# Nanobody design against phosphotransferase system EIIA 2

The target is EIIA 2 of the bacterial phosphoenolpyruvate-dependent sugar phosphotransferase system.

Target sequence: MLSMMEGVKKMASRKIDGILNERLIDLDLVARNKREAIEGLVDRLYEVGNVTDREDFIKDVFEREKEGVTGIGNHIAIPHGKSDAVKATSIAVGRVKDGIPWESLDREPVRVVILFAVRNADTTNVHLKLLSEVAMALADDDTLKRLLETDDKKEIIHLLSQEMN

Starting nanobody, numbered sequentially along the chain: QVQLVESGGGLVQAGGSLRLSCAASGFTFPIVMMAWYRQAPGKEREWVAAINVISGSTKYADSVKGRFTISRDNAKNTVYLQMNSLKPEDTAVYYCYVMDLDAYWGQGTQVTVSA

Predicted structure:
Amino acid sequence: MLSMMEGVKKMASRKIDGILNERLIDLDLVARNKREAIEGLVDRLYEVGNVTDREDFIKDVFEREKEGVTGIGNHIAIPHGKSDAVKATSIAVGRVKDGIPWESLDREPVRVVILFAVRNADTTNVHLKLLSEVAMALADDDTLKRLLETDDKKEIIHLLSQEMN
Amino acid sequence: QVQLVESGGGLVQAGGSLRLSCAASGFTFPIVMMAWYRQAPGKEREWVAAINVISGSTKYADSVKGRFTISRDNAKNTVYLQMNSLKPEDTAVYYCYVMDLDAYWGQGTQVTVSA
């Protein structure tokens, strides 16, 4: 048994813990454009070990960007990368103070970037459940407002992992 | 190739009911969420209801709780909005919203509630 005590315990199997944590959140992301924002978030994924090849993952994210419009409106973008360079399916969240140009459904600048890093082999219920929970959070106008405004990384995690009845 | 086909809008008197439908097709990735939004003349578009396709959980804007019910037919990739006890304030264009890794909007269906 793990005496784990705490020190050997990886991640609890809760919906979000292994997928998004405070080290994957940058509320003061410095970026002037889409490329810089994606690169800054990939750097966080790389630092924690969830992405094992920075350049390959960035390339895969940009190949996906060619396929559609990831700015979903309300200053939010949800870029995706499905890649062999991803060791663990996870999310990185960044907020840029002044907004950046990004192809968006409402043609407004993007301030919050939620980057999905997806392992190629990952087809599990956990992956789809995560995406559905984030999608539900992004539907709620009050949640969107808090994502743009809060200075509390724990609130970001809470907002993106909470389901409503 | 993605298509969202909305139906069920129309004119109804206050206190009446309508049921909106949105059939989703052409997706190559799993759908994870479906929702309804609405936009009244001169106002910003607002969220109405959402359903988590994976878990089945639902949530509603405060203005419609207890009156509107969102549901889906898993086999048909179709989301519904049952609207009861309609008020003139519910008059709007109602939009279907569907999400896989990307987001998609329907063209909208008009709901008009007369006093």

All structures and binding effects described here are computed predictions, not measurements.

## CDR3 and its neighbouring loops

The first mutant changes the binder from I to Y at position 54 (CDR2) and L to G at position 101 (CDR3). The predicted effect is positive. Y54 keeps the contacts with target L128 and K129 but leaves S132. G101 gives up leucine's side-chain contact and backbone hydrogen bond with target H80, while binder F29, M99 and D102 gain contacts with target R64, I72 and G68, respectively. Glycine may let the loop settle differently, though either replacement could be responsible. This mutant becomes the incumbent, the best design so far.

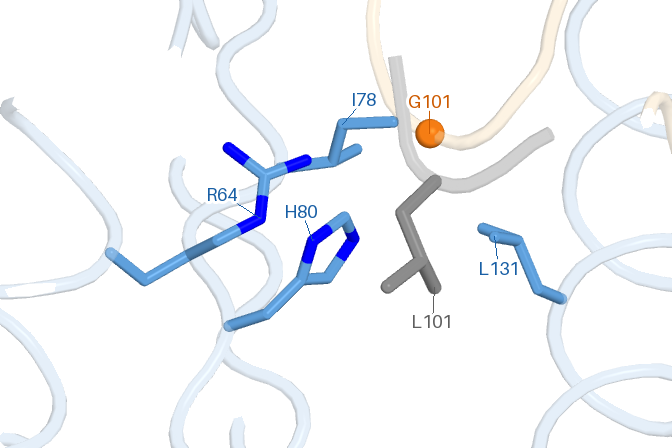
L to G at position 101 near target R64, I78, H80 and L131, with the old side chain gray, the new one orange and target residues blue. These views use one predicted model apiece and draw its polar contacts as dashes; a bond that most other predictions lack is treated as absent in the text.

M to Y at position 99 with D to S at position 102, both in CDR3, scores above the incumbent. Y99 still meets target I72 and A135 and exchanges I78 for L131, a hydrophobic setting that plausibly suits a ring. S102 trades a salt bridge with target R64 for a hydrogen bond to the V69 backbone. Both replacements carry forward.

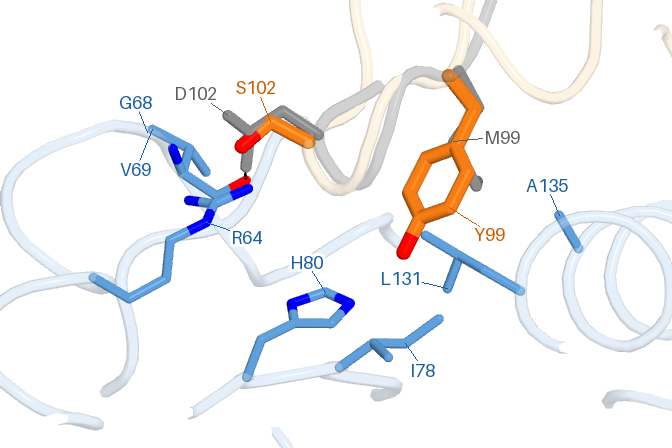
M to Y at position 99 and D to S at position 102, with target R64, G68, V69, I78, L131 and A135.

Combining P to R at position 30 (CDR1) with A to V at position 50 (CDR2) is strongly disfavored by the calculation. The binder docks differently: R30 still meets target L128, but position 50 moves from target M136 to L105. Losing proline's rigidity or adding bulk at 50 may unsettle the original fit.

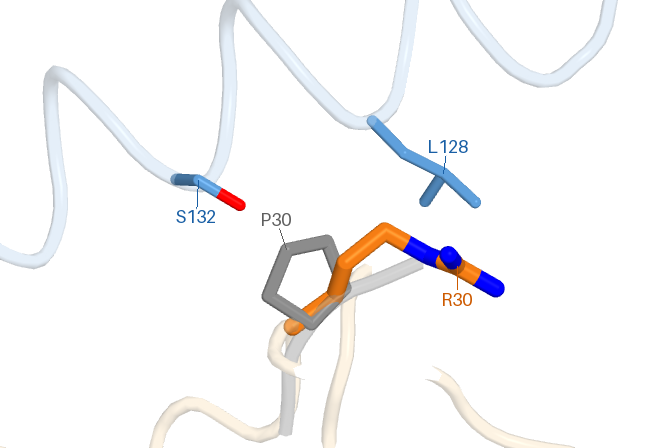
P to R at position 30 with target L128 and S132, the old binder laid onto the new pose.

T to S at position 58 (CDR2) plus G to A at position 101 is predicted to diminish binding. Position 58 loses its faint contact with target M136, A101 stays only loosely near target R64 and H80, and binder F29 leaves R64. Alanine may restrict the loop without offering a useful contact in return.

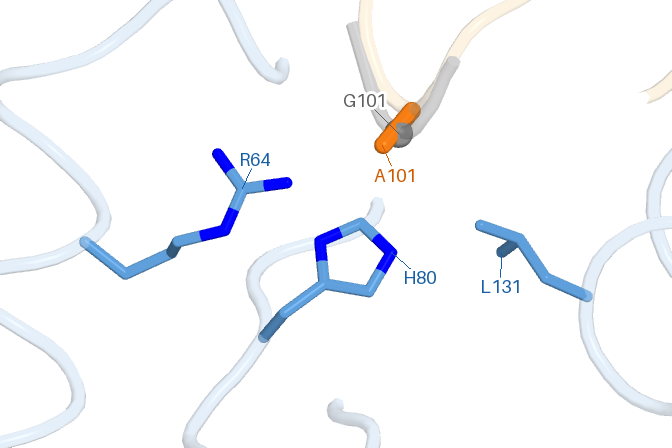
G to A at position 101 beside target R64, H80 and L131.

With N to S at position 52 (CDR2) and D to Y at position 100 (CDR3), the predicted effect is strongly negative. The shorter S52 loses both the hydrogen bond to target S132 and the contact with M136, which may remove an anchor. Y100 reaches target L131, whereas aspartate only grazed R64, but it does so in a different binding orientation.

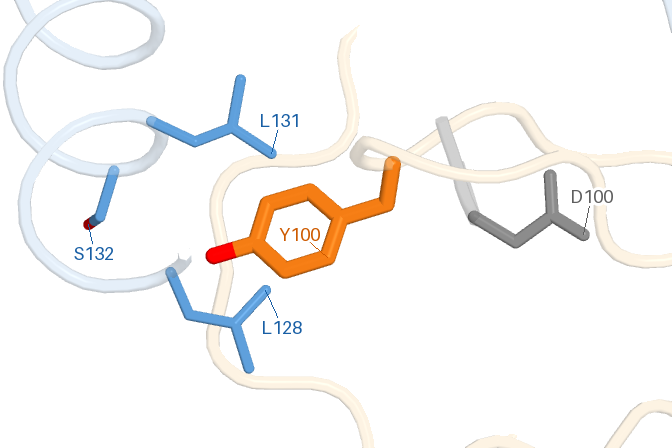
D to Y at position 100 with target L128, L131 and S132.

## The hydrophobic patch around target L131 and A135

A mutant with A to V at position 50 and Y to F at position 99 scores below the incumbent. F99 retains target L131 and A135 but swaps I72 for I78. V50 adds target A139 to its M136 contact, while binder M33, W47 and K59 lose their packing against target M136, A139 and D140, respectively. Valine may crowd its neighbours, although the missing tyrosine hydroxyl could also matter.

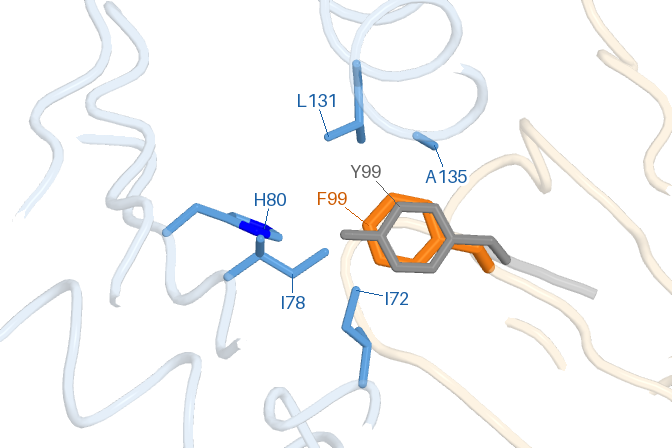
Y to F at position 99 among target I72, I78, H80, L131 and A135.

V to W at position 32 (CDR1) together with Y to H at position 97 (CDR3) is predicted to diminish binding sharply. W32 reaches target F116 but lets go of L128, and H97 loses a marginal contact with target I72. Binder Y99 leaves target L131, and binder K59 and S102 lose their hydrogen bonds to the target backbone. The large indole probably disturbs the fit nearby.

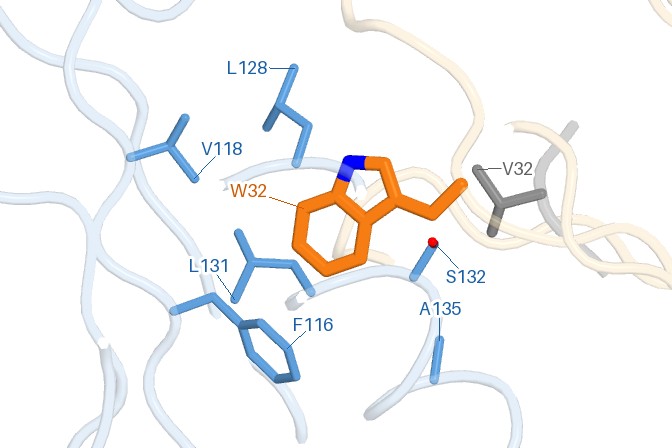
V to W at position 32 with target F116, L128, L131 and S132.

The calculation heavily disfavors Y to V at position 54 paired with Y to K at position 99. V54 touches target L128, K129 and S132, much as the original isoleucine did. K99 keeps target A135 but exchanges I72 and L131 for I78. A charge among these nonpolar residues is a likely cost.

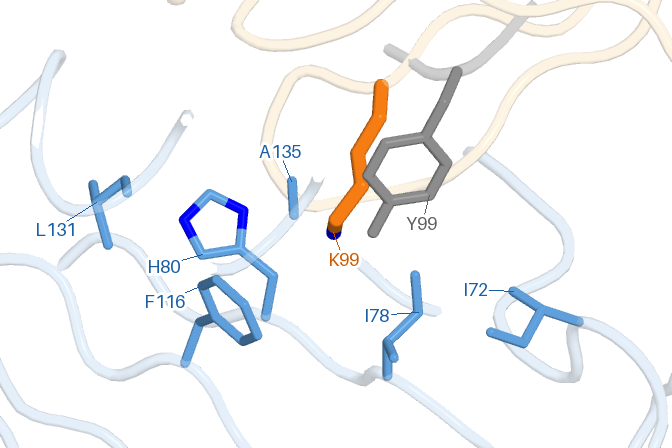
Y to K at position 99 among target I72, I78, L131 and A135.

Y to M at position 97 and Y to H at position 99 together score far below the incumbent. M97 has no stable target contact. H99, like lysine, meets target I78 and A135 rather than I72 and L131, and binder A103 also loses I72. A smaller, more polar ring seems a poor match for this patch.

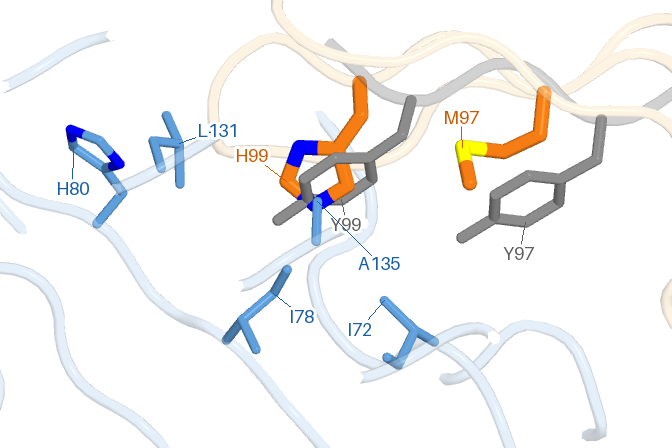
Y to H at position 99 and Y to M at position 97, with target I72, I78, L131 and A135.

For V to M at position 32 with N to E at position 52, the predicted effect is negative. M32 keeps target L131 and S132 but loses L128. E52 preserves the hydrogen bond to target S132 and adds one to the E133 backbone, yet it also brings its negative charge close to that glutamate. Repulsion may outweigh the added bond.

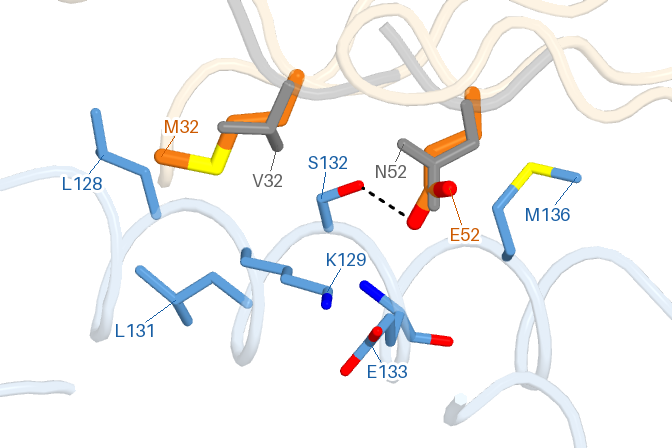
N to E at position 52 and V to M at position 32, with target L128, L131, S132, E133 and M136.

## The CDR2 and CDR3 edges

I to K at position 51 (CDR2), made alongside D to H at position 100, is disfavored by the calculation. Before and after, these positions only skim target M136 and R64, respectively, so their own contacts do not explain the result. The effect may be indirect: binder F29 loses target E67, and binder S102 loses its bond to the target V69 backbone.

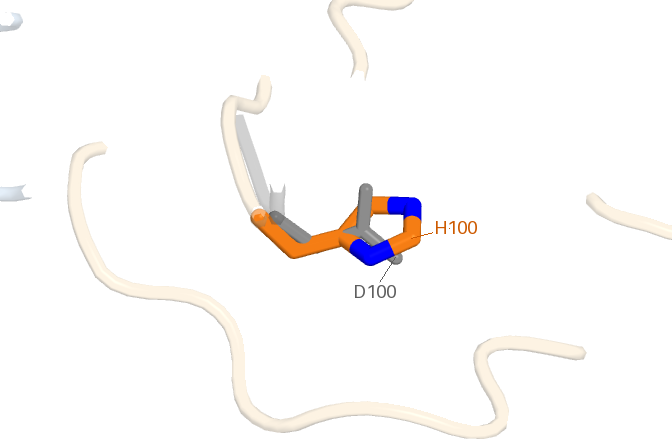
D to H at position 100, with no target residue close enough to be drawn.

S to Y at position 57 (CDR2) with G to L at position 101 is predicted to diminish binding greatly. Y57 remains peripheral. L101 regains its backbone hydrogen bond to target H80 and rests against H80 and F116, but the binder shifts, and its F29, V32 and K59 lose packing against target E67, L131 and D140, respectively. Accommodating leucine may come at the expense of the wider interface.

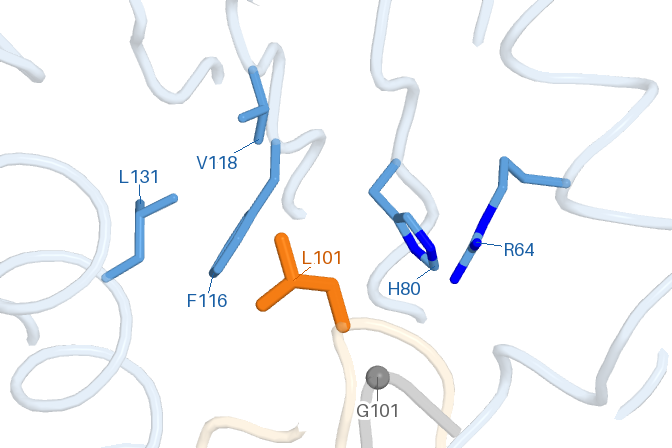
G to L at position 101 near target R64, H80, F116 and L131.

The pair P to K at position 30 and K to Y at position 59 (CDR2) scores far below the incumbent. K59 had hydrogen-bonded to the target M136 backbone and formed salt bridges with D140 and E163, which uncharged tyrosine cannot make. The binder docks in another way, with Y59 against target D106 and position 30 away from target L128.

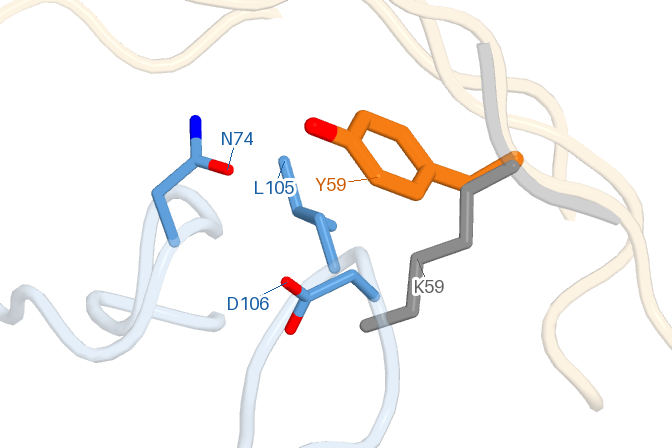
K to Y at position 59 with target N74, L105 and D106, the old binder laid onto the new pose.

Y to R at position 54 plus D to N at position 100 has a negative predicted effect. In a changed orientation, R54 contacts target A139 and hydrogen-bonds to its backbone, replacing the tyrosine's contact with target L128. N100 brushes target L131 instead of R64. The nonpolar L128 surface may suit a ring better than a charged side chain.

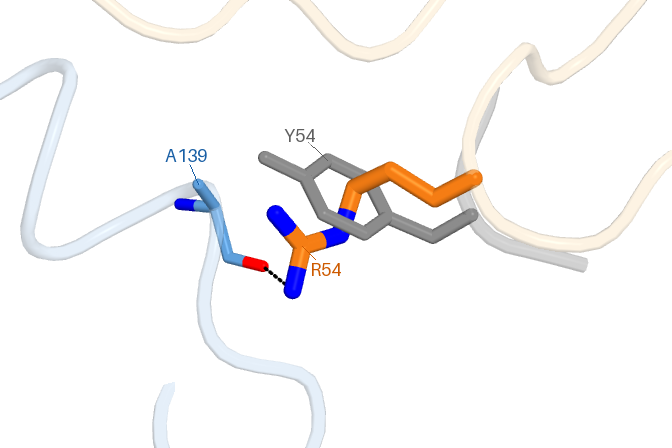
Y to R at position 54 with target A139, the old binder laid onto the new pose.

S to N at position 57 and S to N at position 102 leave predicted binding about the same, and neither is kept. Position 57 stays loosely near target M136 and N165. N102 hydrogen-bonds to target R64 instead of the V69 backbone and lies against G68 and V69, apparently an even exchange.

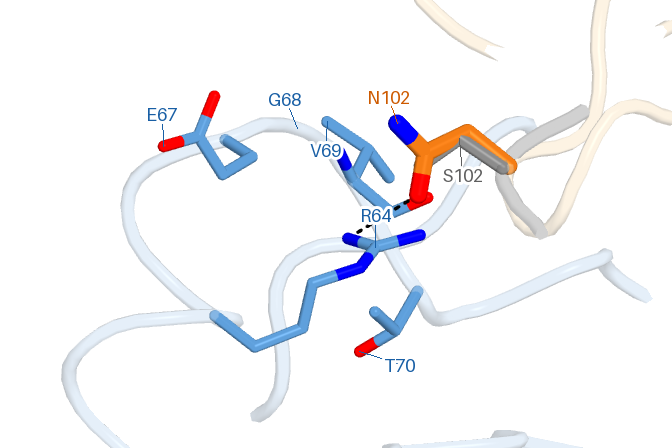
S to N at position 102 beside target R64, G68 and V69.

S to D at position 55 (CDR2) with A to P at position 103 (CDR3) is predicted to boost binding. D55 hydrogen-bonds to target N165, where serine had no stable contact. P103 keeps alanine's contact with target I72 and may stiffen the loop. The gain comes even though binder K59 loses its salt bridge with target D140 and binder W105 leaves target L105. Both replacements enter the incumbent.

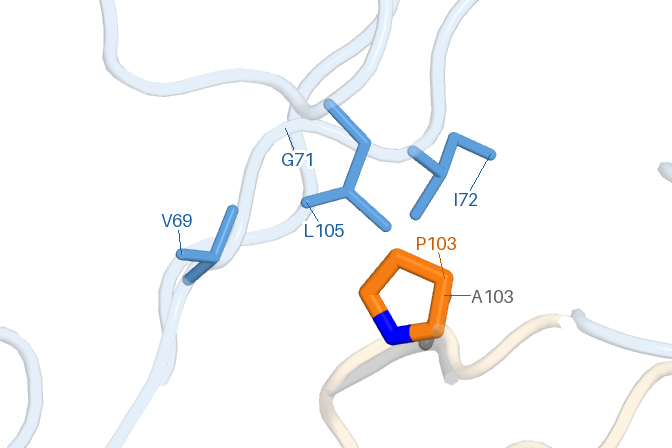
A to P at position 103 near target V69, G71, I72 and L105.

D to L at position 55 combined with K to Y at position 59 is strongly disfavored by the calculation. No reliable binding arrangement emerges, so new contacts cannot be assigned. Leucine cannot reproduce the side-chain hydrogen bond to target N165, nor tyrosine the salt bridge with target E163, and these losses may leave CDR2 poorly anchored.

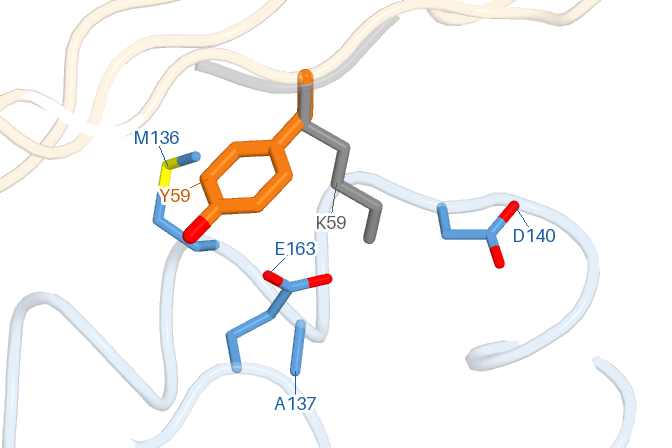
K to Y at position 59 with target M136, D140 and E163, the mutant laid onto the earlier design's pose.

S to N at position 57 with G to E at position 101 scores about level with the incumbent and is not adopted. N57 remains marginal. E101 replaces glycine's faint contacts with salt bridges to target R64 and K82, a backbone hydrogen bond to R64 and a contact with H80. These gains may be offset as binder D55 approaches the like charge of target E133 and binder Y54 loses target N125.

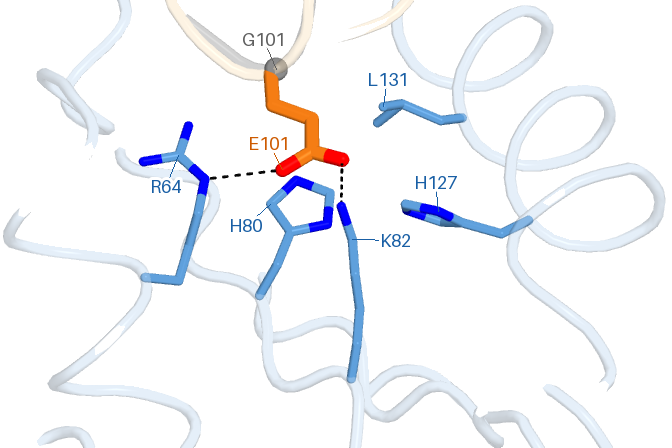
G to E at position 101 with target R64, H80 and K82.

## The whole interface

The best design carries Y54, D55, Y99, G101, S102 and P103. It scores far above the starting nanobody, and its interface is predicted with confidence.

Final sequence: QVQLVESGGGLVQAGGSLRLSCAASGFTFPIVMMAWYRQAPGKEREWVAAINVYDGSTKYADSVKGRFTISRDNAKNTVYLQMNSLKPEDTAVYYCYVYDGSPYWGQGTQVTVSA

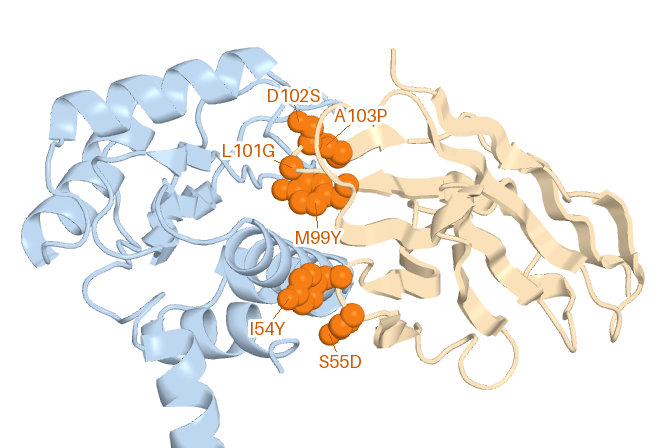
The final complex, with the target pale blue, the binder pale orange and side chains that differ from the start as orange spheres.

The predictions favor a close nonpolar fit along the target helix bearing L128, L131, A135 and M136. The binder supplies this through compact P30, V32 and A50, together with M33 and tyrosines at 54 and 99. Binder F29 rests against target R64 and E67, W47 against target A139, and P103 against target I72.

Around this core, the calculation favors specific polar partners: neutral N52 for target S132, D55 for target N165, positive K59 for target E163 and the M136 backbone, and S102 for the target V69 backbone. Asparagine appears tolerated at binder positions 57 and 102. Position 101 does well with glycine and seems to accept glutamate, which can pair with nearby positive target residues.

The predictions argue against extra bulk at binder positions 32 and 50, alanine or leucine at 101, acid near target E133, and giving up P30, N52, K59, Y99 or D100. Every mutant changes two positions, so these individual preferences remain inferences.